# Fitting a minibinder to a methyltransferase surface

How do you hold on to a protein surface that mixes aromatic rings, backbone polar groups and charged side chains? The rings favor nonpolar company, while the polar groups need partners to replace any water they lose. That is the problem posed by this site on methylated-DNA--protein-cysteine methyltransferase, from the Terrabacteria group. All structures and binding effects here are computed, and none is measured.

Target sequence: MTYAAYYFSPLGRIVLMSDGTALTELDFAEGVPKASAVHTQKDLPVFGEVCRWLDVYFAGRDPGALPPLAPHGTAFQQLVWKVLRGIPYGTTTTYGRIAARIAAARGGRMSAQAVGGAVGRNPISILIPCHRVIGADGSLTGYAGGLDKKEYLLELEGAIE

Starting minibinder, 72 residues: SKIKSVEDVYRIMNFFAQSESLEEFLEKVEKYNPEFLEKARRIYEKFGEKYRLDLAYISFEEIFEEFKRELQ

Computed backbone of the complex, before any changes:
């Protein structure tokens, strides 16, 4: 069963999706959102937790503990997203460093390009902090919502100037 | 009272979207800034009764500008 709610941010309307107990998606929505009653937002504790977390985040503070997350994806994607969740607020890392960490944990090699693919498919923006992953030269490289949003989030966190 | 920043607008918009009754909406607004209560009541009357619309179907720009106008 899939539920939807909306959050209005400085970056525009955000669509939240849940399975009833955990957040499954967080996306920037620009068009008419999926038809869902406003009632589903009120009845789900997870949406309340996420909205309170976002209130703190967009006020420029570290919200701390994440609400329950259940992103859907392949086993490899899940592994990469788990590493992303460990990137501290207000910091950045690189695709190569993530790849090296995964390779060390599993034994063997991991390509930064394969990591980049999984990072780009992150279904839960902000809370799974793919915006904190940058190029080795400090370039922002890419972001599903556009580089303007990535820059905004990093500046808000104090991770860049 | 007037808004201090665009943050006030986003907060009131989110309180409205998260509430199913006037009392619930005003409770959230009161905890945030009781000086907005009268303006918040007018917002609820405008959007909660007149349109019978889920705010999700109105463009973000339209919603933002209407709330900003009412809160100024």
């Amino acid at each position: 069963m899939t539920y939807a709610a909306y959050y209005f941010s400085p970056l525009g309307r955000i669509v939240l999706m849940s399975d009833g107990t955990a957040l499954t998606e967080l996306d920037f929505a620009e068009g008419v959102p999926k038809a869902s009653a406003v009632h589903t937002q009120k009845d789900l504790p997870v949406f309340g937790e996420v909205c309170r977390w976002l209130d703190v985040y967009f006020a420029g503070r570290d919200p701390g503990a994440l609400p329950p997350l259940a992103p859907h994806g392949t086993a490899f994607q899940q592994l990469v997203w788990k590493v992303l969740r460990g990137i501290p607020y207000g910091t950045t890392t690189t695709y190569g460093r993530i790849a090296a960490r995964i390779a060390a944990a599993r034994g063997g090699r991991m390509s930064a390009q394969a990591v980049g693919g999984a990072v780009g498919r992150n279904p839960i923006s902000i809370l799974i902090p793919c915006h904190r992953v940058i190029g080795a030269d400090g370039s922002l490289t890419g972001y599903a919502g556009g580089l303007d949003k990535k820059e905004y989030l990093l500046e808000l966190e104090g991770a860049i100037e | 009272s007037k808004i201090k920043s665009v943050e006030d607008v986003y907060r009131i918009m989110n309180f409205f979207a998260q509430s199913e009754s006037l009392e619930e909406f005003l409770e959230k607004v009161e905890k945030y800034n009781p000086e907005f209560l009268e303006k918040a009541r007018r917002i609820y009357e405008k959007f909660g009764e007149k349109y019978r619309l889920d705010l999700a179907y109105i463009s973000f720009e339209e919603i933002f500008e209407e709330f900003k106008r009412e809160l100024q």

The binder's first helix lies against target Tyr7 through Pro10 and reaches target Asp55. A later loop and the fifth helix meet target Phe8, Gly12 and Arg13. Each candidate is made from, and compared with, the best design so far, called the template. All edits are in the binder.

## E7I, R11N and F60L

The thing to know about E7I, R11N and F60L is that together they weaken the predicted interaction. In the template's first helix, Glu7 grazes target Ala59 and Arg11 forms a salt bridge with target Asp55, while Phe60 in the fifth helix covers target Phe8, Gly12 and Arg13. The candidate cannot be placed reliably, so its contacts are unknown. Losing the bridging charge may contribute. The template stays.

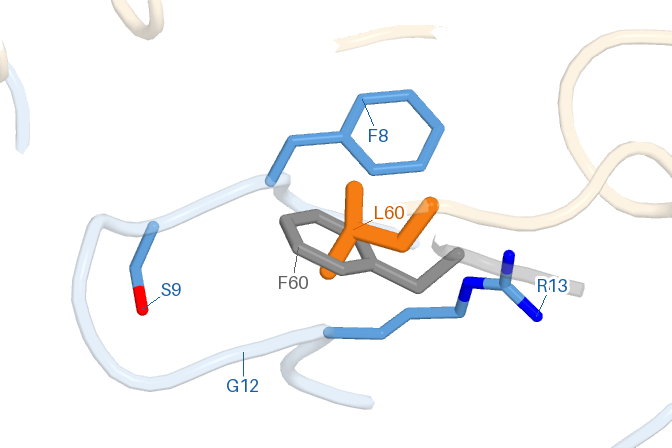
F60L beside target Phe8, Ser9, Gly12 and Arg13, with the old side chain in gray, the new in orange and target residues in blue. Dashes in these pictures mark polar contacts in a single prediction; the description keeps to bonds found in a majority of the models.

## R11K and F60T

With R11K and F60T, the binder is predicted to bind far more strongly than the template. Lys11 preserves the salt bridge. Thr60 still touches target Phe8 and Gly12, and adds hydrogen bonds to target Glu30 and the backbone of target Arg13. Elsewhere, binder Tyr10 gains contact with target Phe8, while binder Ala56 and Tyr57 lose earlier contacts.

Threonine offers a hydroxyl that phenylalanine lacks, a plausible advantage here, although neither edit is tested alone. Both carry forward.

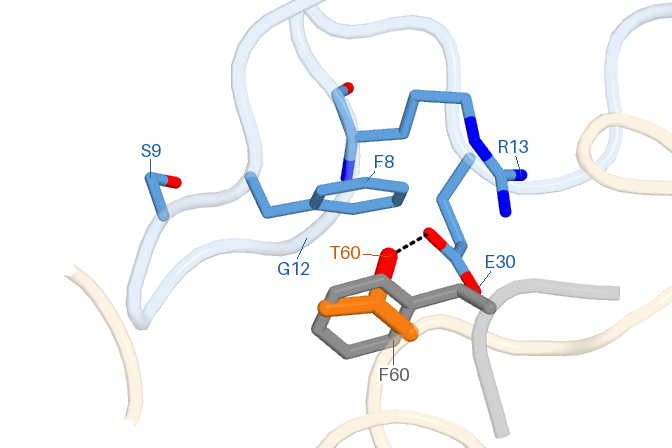
F60T with target Phe8, Ser9, Gly12, Arg13 and Glu30.

## K11R, F15A and A56P

The combination of K11R, F15A and A56P appears to boost predicted binding. Arg11 keeps the same salt bridge, and first-helix position 15 makes no lasting target contact before or after. In the loop, Ala56 rests against target Lys34, whereas Pro56 only brushes target Arg13. These contacts do not explain the gain, though proline may stiffen the loop. This becomes the template.

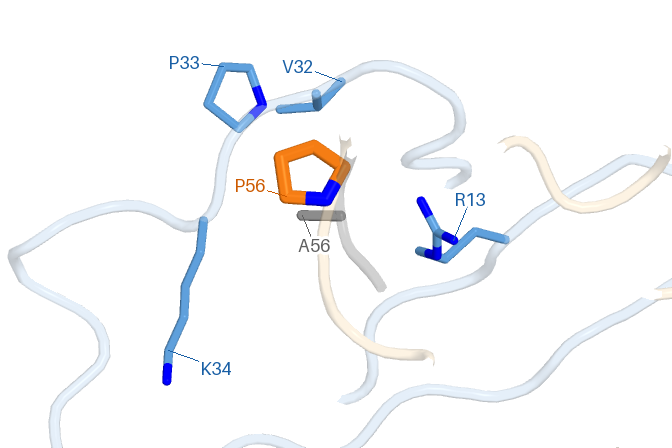
A56P near target Arg13, Val32, Pro33 and Lys34.

## R11S, L53F, L55V and S59D

For R11S, L53F, L55V and S59D, predicted binding worsens sharply. Ser11 loses the salt bridge. In the fourth helix, Phe53 gains contact with target Tyr6, but Val55 lacks the backbone hydrogen bond that Leu55 makes to target Arg13. In the loop, Asp59 puts a negative charge near target Glu30, which Ser59 only skims. Lost polar interactions and charge repulsion probably outweigh the added packing, and the edits are dropped.

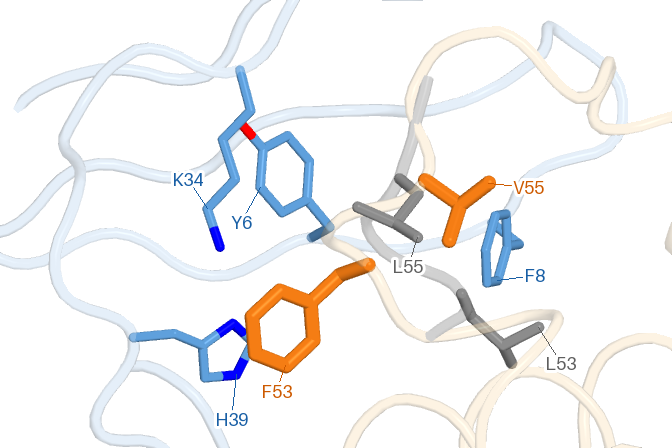
L53F and L55V with target Tyr6, Phe8, Lys34 and His39.

## A17L, S59E and T60E

Together, A17L, S59E and T60E greatly weaken the modelled interaction. Leu17, in the first helix, adds target Tyr6 to alanine's contact with target Phe8, and Glu59 makes only glancing contacts. Glu60 still bonds to the backbone of target Arg13 but loses threonine's hydrogen bonds to target Glu30. Binder Leu55 also loses its backbone bond. Extra carboxylates plausibly suit this acidic neighborhood poorly. The template is unchanged.

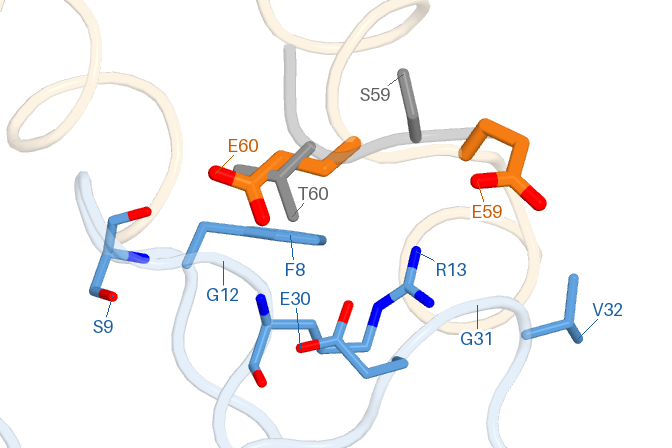
T60E and S59E near target Phe8, Gly12, Arg13, Glu30 and Val32.

## Y10F, A17E, Q18L and L55H

Carrying Y10F, A17E, Q18L and L55H, this binder is expected to bind about as strongly as the template. Phe10 covers target Phe8, Ser9 and Pro10 as tyrosine does, suggesting that the hydroxyl is dispensable. Leu18 keeps glutamine's contact with target Cys51, and His55 keeps the backbone bond to target Arg13. Glu17 stays against target Phe8 and adds a salt bridge and backbone hydrogen bond with target Lys42, without a net gain for the set. None is retained.

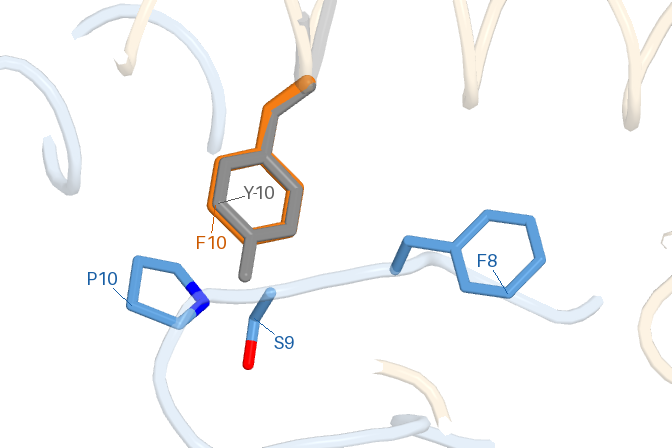
Y10F alongside target Phe8, Ser9 and Pro10.

## Y10M, R11N, N14M and L53Q

The set Y10M, R11N, N14M and L53Q appears to compromise predicted binding severely, leaving no dependable model of the complex. It removes the ring at position 10, the charge at 11 and the amide of first-helix Asn14, which nestles against target Tyr7 and Phe8 and hydrogen-bonds to the latter's backbone. Leu53 has no regular target contact to lose. Any of the first-helix changes could be responsible, and the template stands.

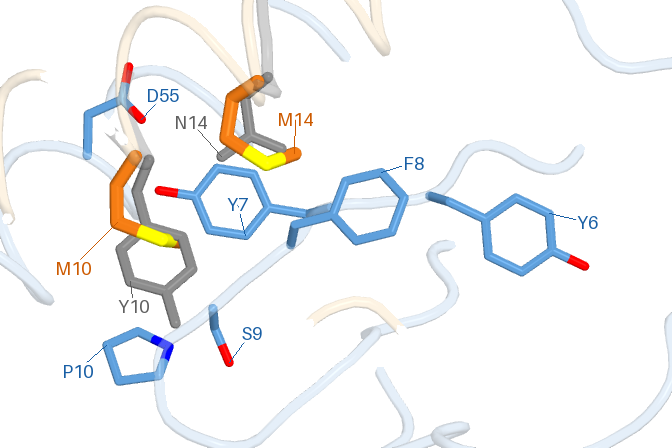
Y10M and N14M laid onto the earlier design's pose, near target Tyr6 through Pro10 and Asp55.

## R11A, E27K and L53E

With R11A, E27K and L53E, computed binding worsens. Ala11 cannot reach target Asp55, while positions 27 and 53, in the second and fourth helices, stay off the interface before and after. Binder Tyr10 gains a hydrogen bond to the backbone of target Ser9. The missing salt bridge is the likeliest cause, though the other edits could act indirectly. All are set aside.

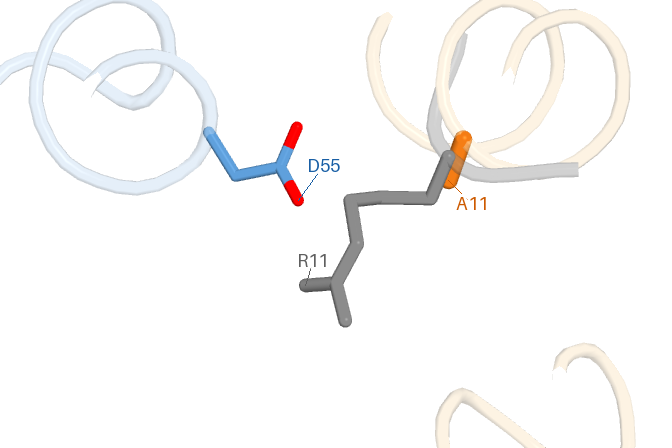
R11A and target Asp55.

## N14F and Q18F

The thing to know about N14F and Q18F is that they weaken the predicted interaction dramatically. No trustworthy binding arrangement emerges. Phenylalanine cannot reproduce Asn14's side-chain hydrogen bond, and another ring replacing Gln18 may crowd target Cys51. The template remains.

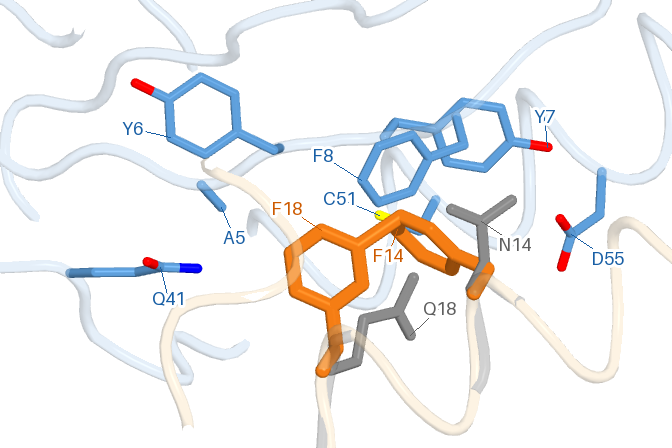
N14F and Q18F laid onto the earlier design's pose, near target Tyr6, Tyr7, Phe8, Cys51 and Asp55.

## E7Q and I58A

The binder with E7Q and I58A is predicted to bind about as well as the template. Gln7 settles against target Ala59, where Glu7 only grazes that residue and target Arg61. In the loop, Ala58 keeps isoleucine's hydrogen bond to target Arg13. That bond uses the binder's backbone, which probably explains why trimming the side chain is tolerated. Neither edit carries forward.

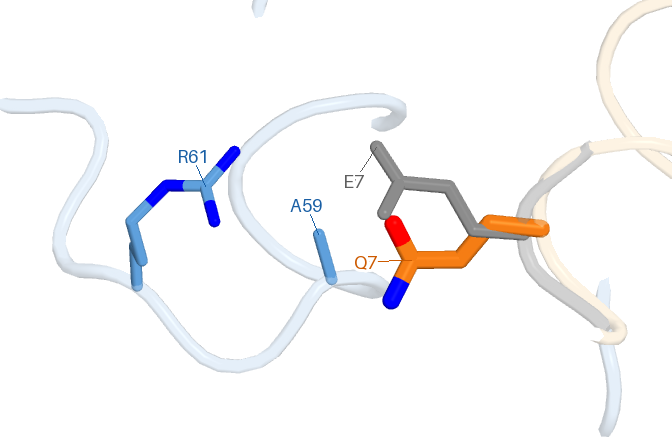
E7Q near target Ala59 and Arg61.

## N14A and E24D

In the modelling, N14A and E24D appear to compromise binding badly, and the binder's position becomes uncertain. Glu24, in the second helix, has no persistent target contact, and aspartate keeps its charge. Suspicion therefore falls on Ala14, which cannot make the side-chain bond to the backbone of target Phe8. Since alanine is small, crowding is an unlikely explanation. The pair is dropped.

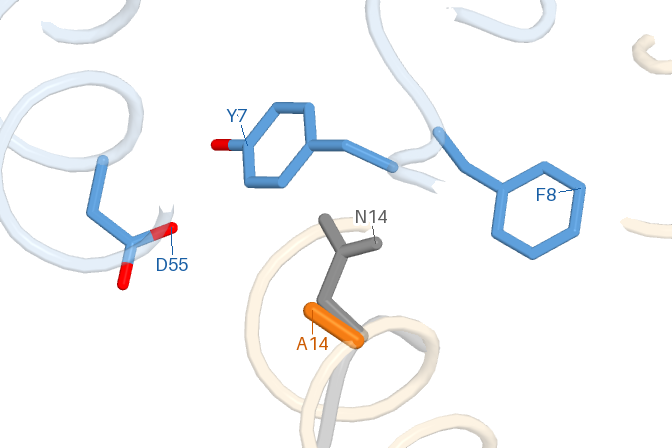
N14A laid onto the earlier design's pose, with target Tyr7, Phe8 and Asp55.

## N14Q and A17I

For N14Q and A17I, expected binding falls steeply, with no reliable placement on the target. Glutamine keeps asparagine's amide but adds a carbon, perhaps overshooting the backbone of target Phe8. Isoleucine also introduces a branched side chain where Ala17 touches that residue's ring, so the effects cannot be separated. The template stays.

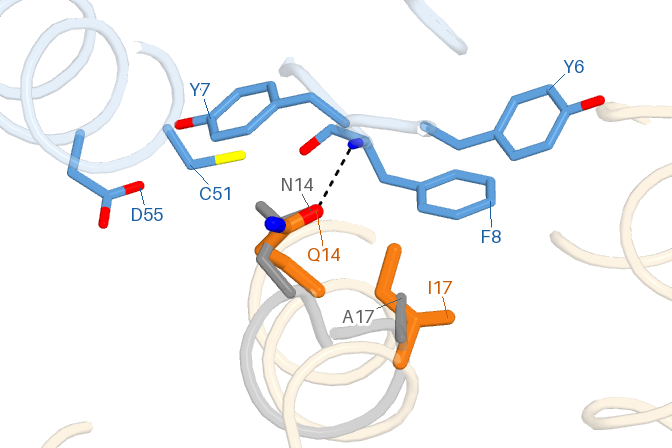
N14Q and A17I with target Tyr6, Tyr7, Phe8, Cys51 and Asp55.

## N14Q and L53F

Pairing N14Q with L53F greatly weakens the predicted interaction, and again the complex is unresolved. Ala17 is intact this time, and the replaced Leu53 lies off the interface. The shared N14Q edit is the natural suspect, suggesting that the amide's reach matters as well as its chemistry. Neither edit is kept.

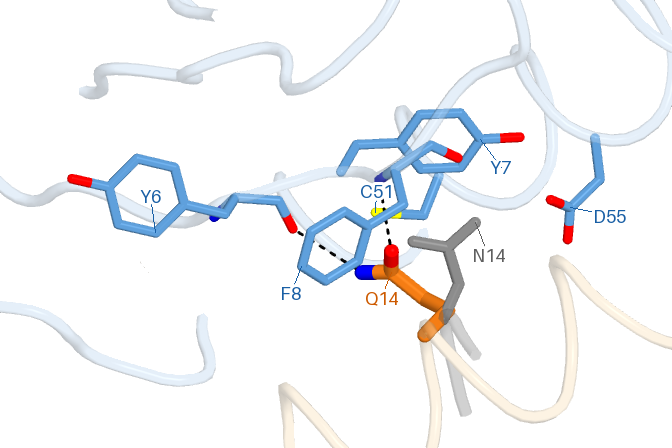
N14Q near target Tyr6, Tyr7, Phe8, Cys51 and Asp55.

## R52Q, D54Q, I58V and I63L

With R52Q, D54Q, I58V and I63L, the binder is predicted to bind more strongly than the template. In the fourth helix, Gln52 makes a hydrogen bond to target Lys42 that arginine does not, while position 54 stays clear of the target. Val58 retains the backbone bond to target Arg13 and gains contact with target Phe8, which fifth-helix Leu63 touches as isoleucine does.

Elsewhere, binder Ser19 bonds through its backbone to target Lys42, and binder Pro56 meets target Tyr6. Against that, binder Leu55 loses its backbone bond and binder Glu20 approaches the like-charged target Asp43. A neutral amide plausibly suits lysine better than arginine does, but credit belongs to the whole set, which becomes the template.

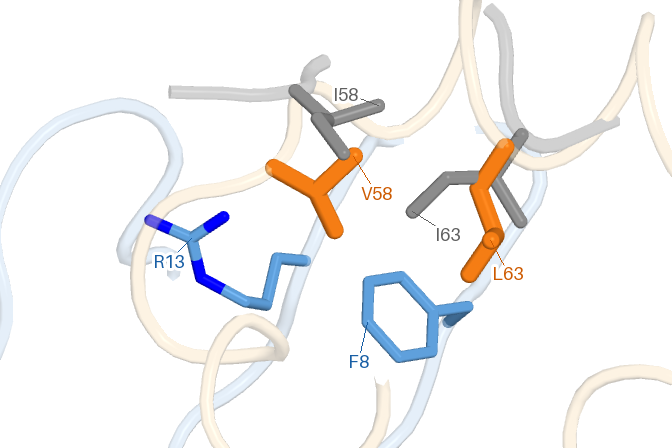
I58V and I63L with target Phe8 and Arg13.

## A17G, E20I and V58D

Together, A17G, E20I and V58D appear to damage predicted binding heavily, giving no credible bound arrangement. Ile20 removes a loop charge near target Asp43, which might be expected to help. However, Gly17 gives up the methyl group against target Phe8 and may loosen the helix, while Asp58 brings a charge to a position touching the same ring. These edits are discarded.

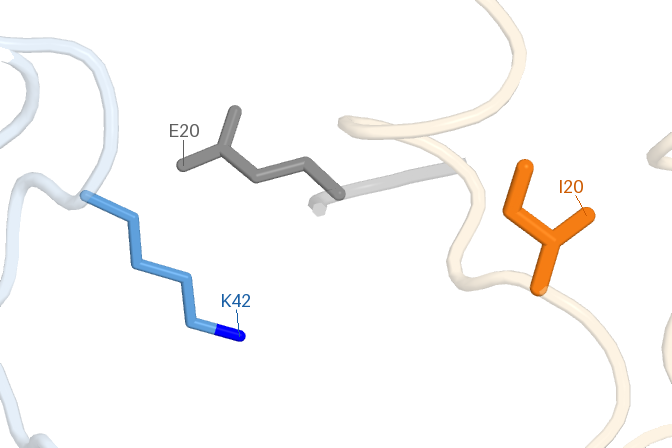
E20I laid onto the earlier design's pose, near target Lys42.

## R11K, A17L, L55P and T60S

With R11K, A17L, L55P and T60S, predicted binding worsens greatly and the placement is again uncertain. Lys11 has supported the salt bridge before, making it a weaker suspect. Leu17 adds bulk beside target Phe8, proline may distort the helix where Leu55 touches that ring, and Ser60 keeps threonine's hydroxyl but loses its methyl. No single cause can be identified, and the template stays.

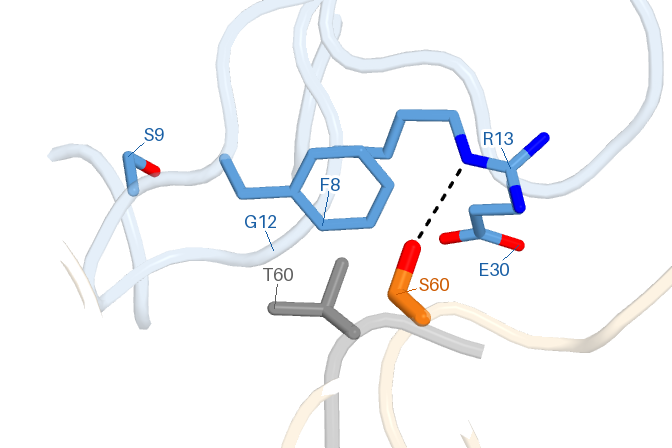
T60S with target Phe8, Ser9, Gly12, Arg13 and Glu30.

## What this target wants

The best design overall carries F15A, R52Q, D54Q, A56P, I58V, F60T and I63L, with Arg11 restored. It is predicted to bind far better than the starting binder, with a confidently modelled interface.

Final sequence: SKIKSVEDVYRIMNAFAQSESLEEFLEKVEKYNPEFLEKARRIYEKFGEKYQLQLPYVSTEELFEEFKRELQ

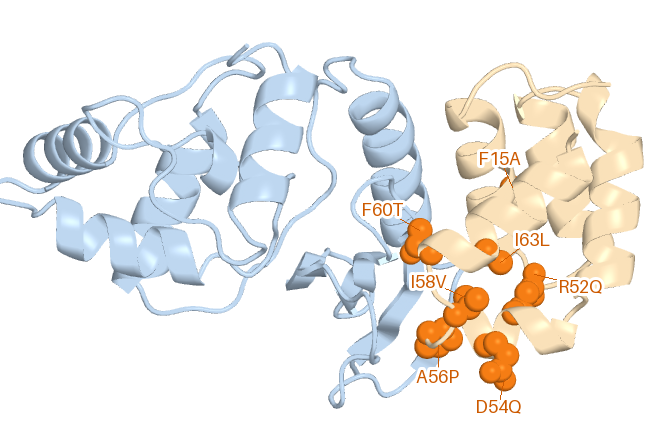
The final complex, with the target in pale blue, the binder in pale orange and side chains that differ from the start as orange spheres.

The predictions favor surrounding target Phe8 with nonpolar surface, supplied by binder Tyr10, Met13, Ala17, Leu55, Val58 and Leu63. Position 10 accepts either tyrosine or phenylalanine, and position 58 tolerates alanine, valine or isoleucine.

Around that patch, they favor precisely placed polar groups on the binder: Asn14 for the backbone of target Phe8, arginine or lysine at 11 for target Asp55, and Thr60 for target Glu30 and the backbone of target Arg13. Backbone bonds from the binder's 56–58 loop to target Arg13, and Gln52's bond to target Lys42, complete the arrangement.

Although edits always come in groups, the predictions argue against replacing binder Asn14, removing the positive charge at 11, or putting acidic side chains at 58 through 60. At binder position 17, alanine and glutamate are tolerated, while candidates with glycine, leucine or isoleucine all fare far worse.